Fitting an antibody to a charged helical surface

This site on a DUF4258 domain-containing protein from Alicyclobacillus poses a problem of mixed chemistry. Its helices and loops set lysines, arginines and glutamines beside small hydrophobic patches. A binder must cover the nonpolar surface while replacing the hydrogen bonds that polar groups lose as water leaves.

Target sequence: MLSQRWQHLWDELSDILARQLIQKRVRWSDHAKEQMCDRNISKQSVQYVVTRNVANEMYGAYEYPHGPHPYANPDPVFSITGKDVSGRWVTVAVAVQNRNGKISFTIVTVLEPSPHSRHRKQP

Starting antibody Fv: VH: QVQLVQSGAEVKKPGASVKVSCKAFGYTFTDSFMHWVRQAPGQGLEWVGWINAYNGTTKYAQKFQGRVTMTRDTSISTAYMELSRLRSDDTAVYYCARPIDDDSATILGVWGQGTMVTVSS VL: DIQMTQSPSSVSASVGDRVTIACRASQDIRLWVNWYQQRPGKAPQLLIYAADTLESGVPSRFSGSGSGTDFTLTINSLQPEDFATYYCQQDYTAVLTFGGGTKLEIK

Here is the predicted structure of the unmutated complex.
């Protein structure tokens, strides 16, 4: 659930993320790369989903419950679920770092949810 | 270097079909999408559709649905566009185009030279 | 489908002029517009993507701006090689659409 402050900031953050992603300045965690390989999800799919949708969930510092180290991520995490160019459902989790006003992003989770129940859960 | 080379000009009669080819060089053909865009003489650009070279899935503009078929042959890095039941207003230059890189699907960075298709009785 | 409306359809200008070309989307498409240049007899070439990002090798006199529904391409200090037709294109959806084009002619 996004607070009103986070809802306003997400509009700005999503544009920054979209620009950084297409400029190849976003980091990809080893875990996300493994998930993409295992599920045959391309960077094209991730880029399209992240850039054409808004976050549907946000976790504060140490609140992200998924990935290889649950509740250990010190950065806020946004979850984006949507269809890629081909109509495939993909969920992408993106961690946000703010270091001295400099915003950067890491793709930390990529999975293919069911349309009805599982789109935010780790495999 | 990335390059797209298209088949030569075609002259067809109304009711016939045409198949235009687009051979890709300088990149891994199956890592990318291929788009087709046409341009009637003196007119603007019109998107026809795309094919995912990896798995052959397609998306077509509604106007062409039922008349266009896009395919590819991964063994020769070549995409094809076939347009059937041709009519005079299908007269156009047909371009293939690929995205700016393997991470993009829809930003058309590299274009073929175009193939003129003329439909006349 | 999302309609893209370009204006003007043609513009006459002199070398050194500043030219602005507008593109309007029929719905909010955020920043997902690309701009192409087409010289007579040639294939289109990408100039700008994601509203304001210049493609590699594009001169800095070209710039893009806008978000939502209203977008502009600006050419500062027009050069002889800039006389061409310019197209906007949305890729907010998987069904791409182009604007009608703006022909830039020498005055």
């Amino acid at each position: 659930m996004l607070s009103q402050r986070w809802q306003h900031l997400w509009d700005e953050l999503s544009d920054i993320l979209a620009r950084q992603l297409i400029q190849k300045r976003v980091r990809w965690s080893d875990h996300a790369k493994e998930q993409m390989c295992d599920r045959n999800i391309s960077k094209q799919s991730v880029q399209y989903v992240v850039t054409r949708n808004v976050a549907n969930e946000m976790y504060g510092a140490y609140e992200y419950p998924h990935g290889p180290h649950p509740y250990a991520n010190p950065d806020p995490v946004f979850s984006i679920t949507g269809k890629d160019v081909s109509g495939r459902w993909v969920t992408v989790a993106v961690a946000v770092q703010n270091r001295n006003g400099k915003i950067s992003f890491t793709i930390v989770t990529v999975l293919e949810p069911s349309p009805h129940s599982r789109h935010r859960k780790q495999p | 270097q990335v390059q797209l080379v298209q088949s030569g000009a075609e002259v067809k009669k109304p009711g016939a079909s045409v198949k235009v080819s687009c051979k890709a060089f300088g990149y891994t053909f199956t890592d990318s999408f291929m788009h087709w865009v046409r341009q009637a003489p003196g007119q603007g650009l019109e998107w026809v559709g795309w094919i995912n070279a990896y798995n052959g899935t397609t998306k077509y503009a509604q106007k062409f649905q039922g008349r266009v078929t896009m395919t590819r042959d991964t063994s020769i890095s070549t995409a094809y566009m076939e347009l059937s039941r041709l009519r005079s207003d299908d007269t156009a230059v047909y371009y293939c185009a690929r995205p700016i890189d393997d991470d993009s699907a829809t930003i058309l960075g590299v274009w073929g030279q175009g193939t003129m298709v003329t439909v006349s009785s | 489908d999302i309609q893209m409306t370009q204006s003007p359809s043609s513009v006459s200008a002199s070398v050194g002029d500043r030219v602005t070309i507008a593109c309007r989307a029929s719905q909010d498409i955020r920043l997902w517009v690309n701009w192409y240049q087409q010289r007579p007899g040639k294939a289109p070439q990408l100039l700008i993507y994601a509203a304001d990002t210049l493609e590699s090798g594009v001169p800095s006199r070209f710039s893009g701006s806008g978000s939502g529904t209203d977008f502009t391409l600006t050419i500062n200090s027009l050069q002889p090689e800039d006389f061409a037709t310019y197209y906007c294109q949305q890729d907010y959806t998987a069904v791409l659409t182009f604007g009608g084009g703006t022909k830039l002619e020498i005055k």

Nothing here is measured in a lab: a model predicts each structure and scores each effect. The prefixes H: and L: mark the binder's heavy and light chains, and unprefixed residues belong to the target. Numbering is sequential along each chain.

At the start, H:Asp101 and H:Asp103 in CDR-H3 form salt bridges with Lys24, while H:Phe33, H:Trp50 and H:Ala105 gather around Val85. L:Trp32 lies against the helices, and L:Arg30, L:Asp52 and L:Asp91 pair with Asp15, Arg19 and Arg52, respectively. Each design is built on the current lead, initially this antibody, and compared with it.

The design H:p.Ser32Arg + H:p.Tyr54Trp ranks lower and is set aside. Before and after, H:32 only grazes Gln44 and H:54 only grazes Asn40. The larger side chains add no firm contact, though this does not explain the decline.

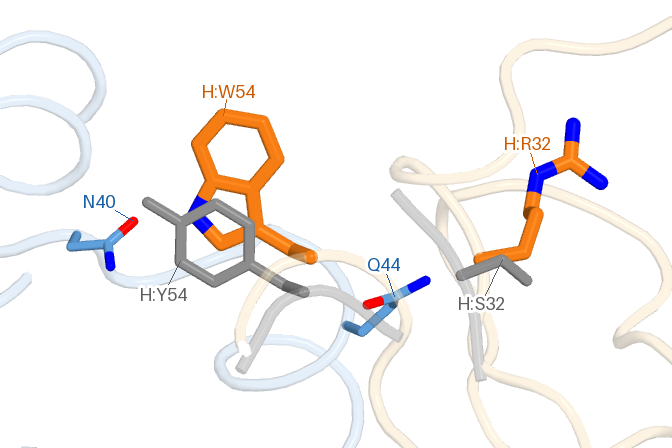
H:p.Ser32Arg + H:p.Tyr54Trp near Asn40 and Gln44, with old side chains gray, new ones orange and target residues blue. Dashes in these pictures mark polar contacts in a single prediction; some don't hold up in repeat predictions, and the text doesn't count them.

H:p.Thr57Ser + H:p.Asp101Ser + H:p.Ser104Glu is predicted to bind far worse. The model cannot place this antibody reliably, so its new contacts are unknown. In the current lead, H:Asp101 pairs with Lys24, H:Ser104 hydrogen-bonds with Gln44 and Gln47, and H:Thr57 brushes Ser86. Serine cannot keep a salt bridge, which is one plausible cause among the three changes.

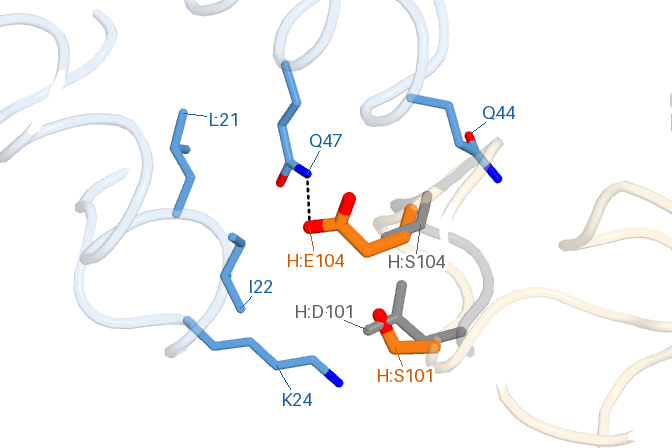
H:p.Asp101Ser + H:p.Ser104Glu beside Leu21, Ile22, Lys24, Gln44 and Gln47.

H:p.Phe33Tyr + H:p.Asp101Gly is far inferior by the score, also without a dependable structure. Tyrosine adds a hydroxyl to a ring that rests on Gln44 and Val85, and glycine removes a carboxylate facing Lys24. Two large declines now share the loss of H:Asp101, suggesting that it matters, although neither isolates it.

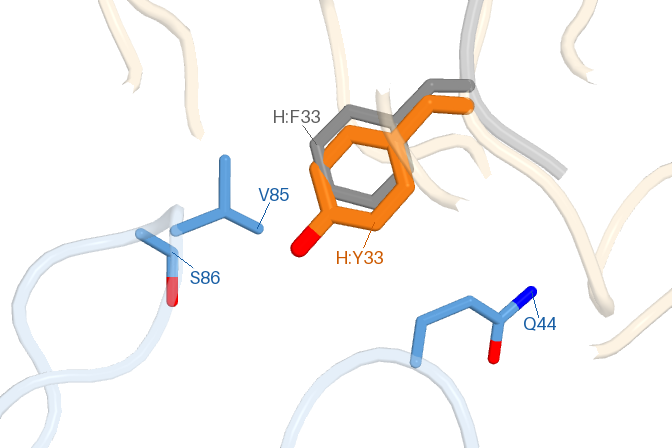
H:p.Phe33Tyr beside Gln44, Val85 and Ser86.

With H:p.Tyr54Phe + H:p.Ala105Arg, the antibody is much less likely to bind, by the model. No trustworthy arrangement emerges. The first mutation removes a hydroxyl at the margin, near Asn40. The second puts a long cation where a methyl group meets Val85, so crowding or an unpaired charge there seems the likelier problem.

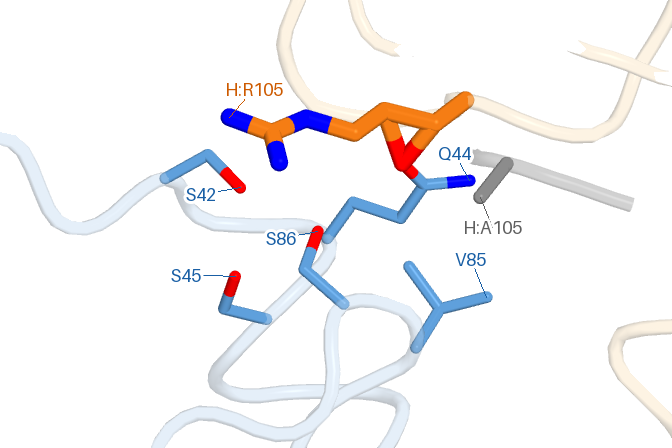
H:p.Ala105Arg among Ser42, Gln44, Ser45, Val85 and Ser86.

H:p.Ala53Pro + H:p.Ile100Arg is predicted to bind better and becomes the current lead. Neither position holds a consistent contact with the target, before or after, so direct contacts do not explain the gain. Proline restricts the backbone, and either mutation might act through loop shape.

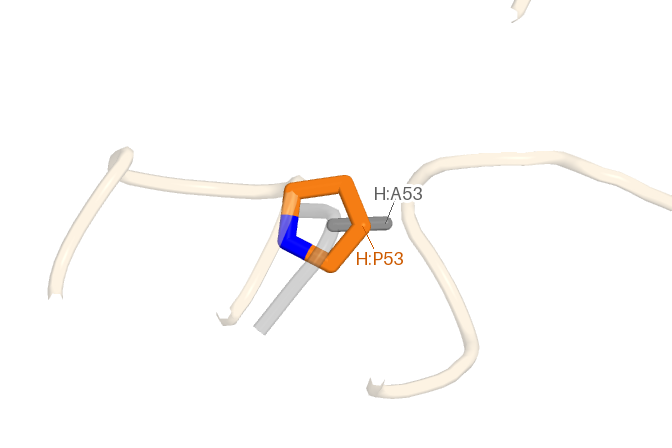
H:p.Ala53Pro, with no target residue near enough to draw.

H:p.Phe33His + H:p.Asp103Ser ranks about level, and the current lead stays. Histidine trades packing on Val85 for a hydrogen bond to Ser86. Serine keeps the backbone hydrogen bond to Gln47 but leans on Ile22 instead of Lys24 and Lys43. Elsewhere, contacts with Gln44 and Asp11 appear, while light-chain hydrogen bonds to Thr51 and the salt bridge from L:Asp91 to Arg52 disappear. The gains and losses may offset each other.

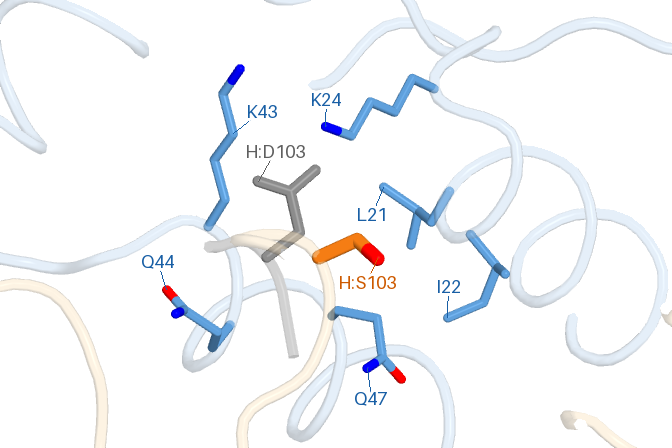
H:p.Asp103Ser with nearby Ile22, Lys24, Lys43 and Gln47.

L:p.Trp32Glu + L:p.Asp91Glu is predicted to bind far more weakly, and its placement is uncertain. L:Trp32 normally covers Ala18, Ile22, Thr51 and Arg52 and donates a hydrogen bond to the Thr51 backbone. Glutamate's side chain offers neither that broad surface nor that donor. At L:91 the charge survives, but an extra methylene could misalign it with Arg52.

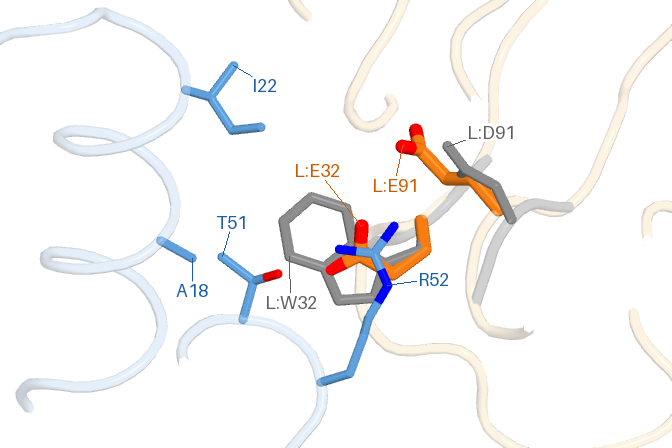
L:p.Trp32Glu + L:p.Asp91Glu overlaid on the earlier pose, near Ala18, Ile22, Thr51 and Arg52.

H:p.Tyr54Asn + H:p.Arg100Tyr + L:p.Asp91Asn ranks far lower and yields no reliable complex. In the current lead, H:Tyr54 rests against Asn40 and hydrogen-bonds to it, while H:Arg100 has no regular partner on the target. Asparagine at L:91 keeps aspartate's shape but loses the charge facing Arg52. That loss may contribute, as may either heavy-chain change.

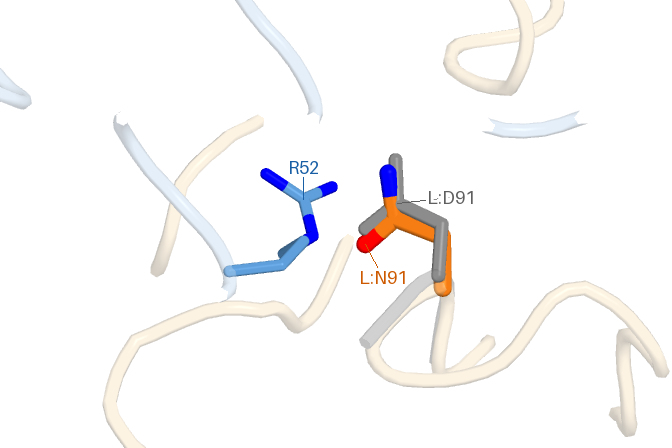
L:p.Asp91Asn overlaid on the earlier pose, beside Arg52.

H:p.Tyr54Gly + H:p.Ser104Glu is superior by the score, and both mutations are carried forward. Glycine gives up the Asn40 contacts, so these appear dispensable. Glutamate, like serine, only skims Gln44 and Gln47, and now brushes Ile22 too. H:Asp103 gains a salt bridge with Lys24, although it and H:Asp101 lose packing there. H:Ala105 reaches Gln44, and L:Arg30 hydrogen-bonds to Ser14. The benefit may come from these adjustments or from added negative charge near a basic surface. The same glutamate appears in an earlier large decline, a warning against blaming every mutation in a group.

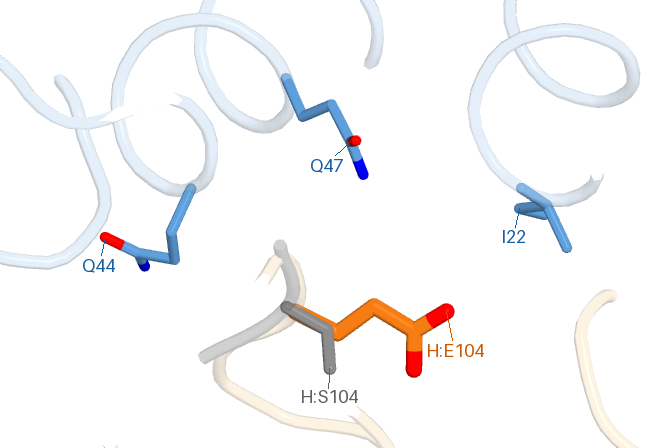
H:p.Ser104Glu beside Ile22, Gln44 and Gln47.

H:p.Thr106Trp + L:p.Trp32Lys + L:p.Thr93Trp is far inferior by the score, with no dependable placement. The threonines only graze the target, H:106 at Arg52 and Val85 and L:93 at Tyr48, and tryptophans may not fit there. Lysine replaces the broad ring of L:Trp32 with a positive charge beside Arg52. Both charges at L:32 now accompany large declines, pointing to the lost ring as a likely shared cause.

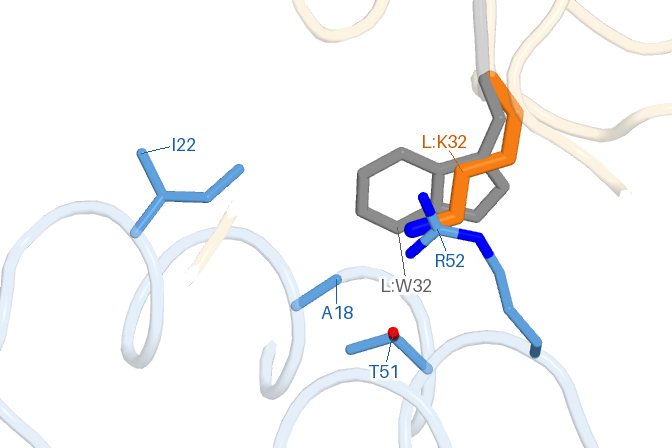
L:p.Trp32Lys overlaid on the earlier pose, near Ala18, Ile22, Thr51 and Arg52.

H:p.Glu104Ser + L:p.Asp91Asn is predicted to bind worse than the current lead. Serine stays in marginal contact with the glutamines. L:Asn91 keeps the backbone hydrogen bond to Arg52 but loses the salt bridge, and H:Asp103 no longer rests on Lys43. New backbone hydrogen bonds to Gln44 and Arg19 apparently fail to compensate for removing two acids.

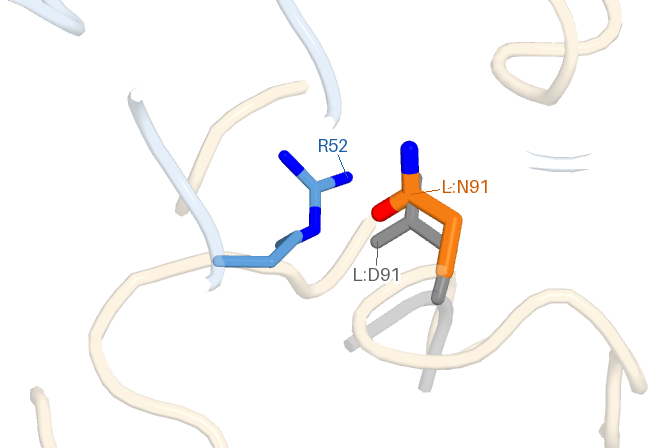
L:p.Asp91Asn beside Arg52.

With H:p.Glu104Ser + L:p.Leu31Glu, the antibody is far less likely to bind, by the model, and its contacts cannot be assigned. L:Leu31 lies against Asp15, so glutamate there could meet charge repulsion. The same H:104 reversion accompanies a smaller decline in the preceding design, which casts suspicion on the light-chain mutation.

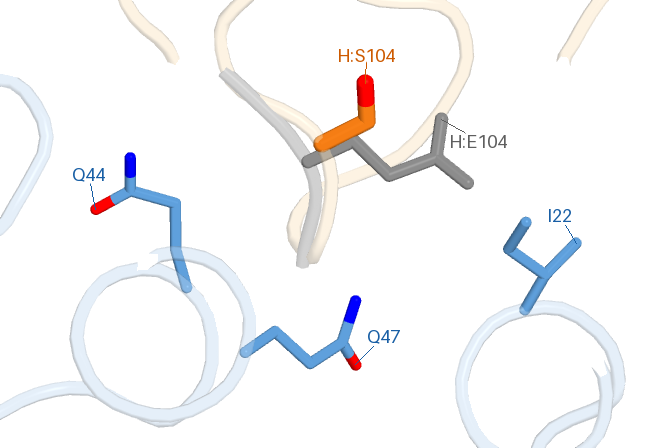
H:p.Glu104Ser overlaid on the earlier pose, near Ile22, Gln44 and Gln47.

H:p.Glu104Tyr + L:p.Tyr92Asn ranks lower. H:Tyr104 packs against Ile22 and hydrogen-bonds to its backbone, where glutamate makes only glancing contact. However, L:Asn92 loses the backbone hydrogen bond to Tyr48, and packing on Lys43 and Asp15 disappears elsewhere. These losses, or the missing negative charge, may outweigh the local gain.

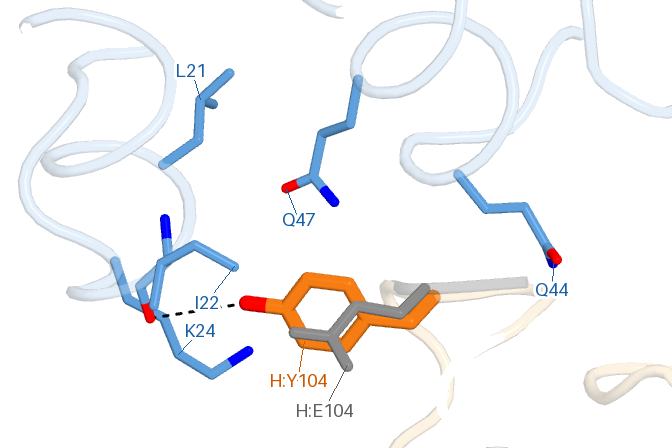
H:p.Glu104Tyr among Leu21, Ile22, Lys24, Gln44 and Gln47.

H:p.Trp50Phe + L:p.Leu31Asp + L:p.Tyr92Glu is predicted to bind much more weakly, and no convincing complex results. Phenylalanine shrinks the ring covering Val85 and Ser86, and glutamate replaces a tyrosine whose backbone bonds to Tyr48. An acid at L:31 again faces Asp15, which fits the repulsion argument without proving it.

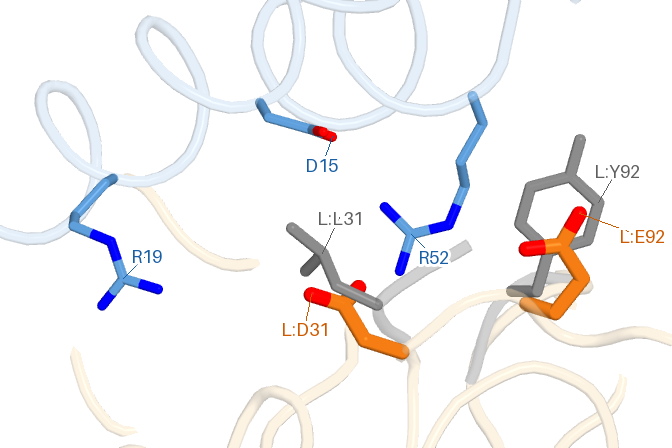
L:p.Leu31Asp + L:p.Tyr92Glu near Asp15, Arg19 and Arg52.

H:p.Ala105Pro + L:p.Val33Leu + L:p.Glu55Gln is predicted to bind more tightly and becomes the current lead. Proline keeps alanine's packing on Gln44 and Val85 and may stiffen CDR-H3. Neither light-chain position touches the target consistently, before or after, yet Arg19 gains packing from L:Leu31 and a hydrogen bond with the L:Ala50 backbone. A small shift in the loops could explain this, but no single mutation can take the credit.

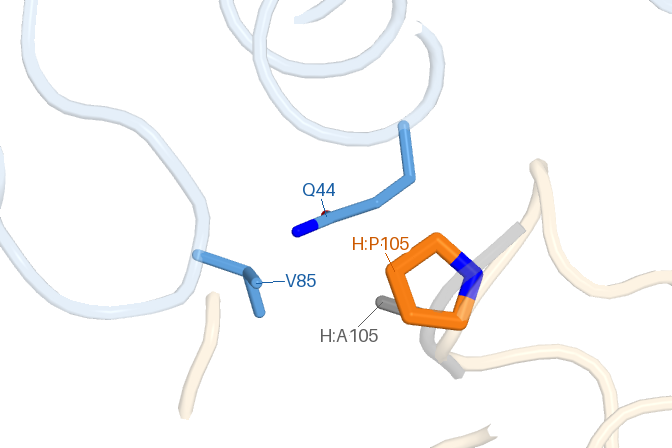
H:p.Ala105Pro beside Gln44 and Val85.

This design is the best overall, ranking far higher than the start, with a confidently predicted interface. It carries H:p.Ala53Pro + H:p.Tyr54Gly + H:p.Ile100Arg + H:p.Ser104Glu + H:p.Ala105Pro + L:p.Val33Leu + L:p.Glu55Gln.

Final antibody Fv: VH: QVQLVQSGAEVKKPGASVKVSCKAFGYTFTDSFMHWVRQAPGQGLEWVGWINPGNGTTKYAQKFQGRVTMTRDTSISTAYMELSRLRSDDTAVYYCARPRDDDEPTILGVWGQGTMVTVSS VL: DIQMTQSPSSVSASVGDRVTIACRASQDIRLWLNWYQQRPGKAPQLLIYAADTLQSGVPSRFSGSGSGTDFTLTINSLQPEDFATYYCQQDYTAVLTFGGGTKLEIK

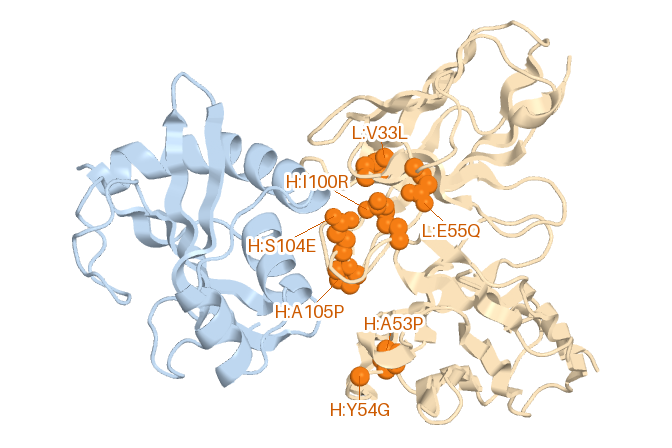
The final complex, with the target pale blue, the binder pale orange and side chains that differ from the start as orange spheres.

Since the mutations all come in groups, preferences at single positions remain inferences. For the nonpolar patches, the predictions favor tryptophan at L:32 across Ala18, Ile22, Thr51 and Arg52, and H:Phe33, H:Trp50 and a compact proline or alanine at H:105 around Val85. For the charges, they favor aspartates at H:101 facing Lys24 and at L:91 facing Arg52, with glutamate at H:104, while H:Asp103 appears more replaceable. The best design also keeps L:Tyr92 against Tyr48 and Arg52, and the untested salt bridges from L:Arg30 to Asp15 and L:Asp52 to Arg19. The predictions argue against either charge at L:32, a long cation at H:105 and an acid at L:31. Negative charge seems to suit this surface near its lysines and arginines, provided it stays clear of Asp15 and does not displace aromatic packing.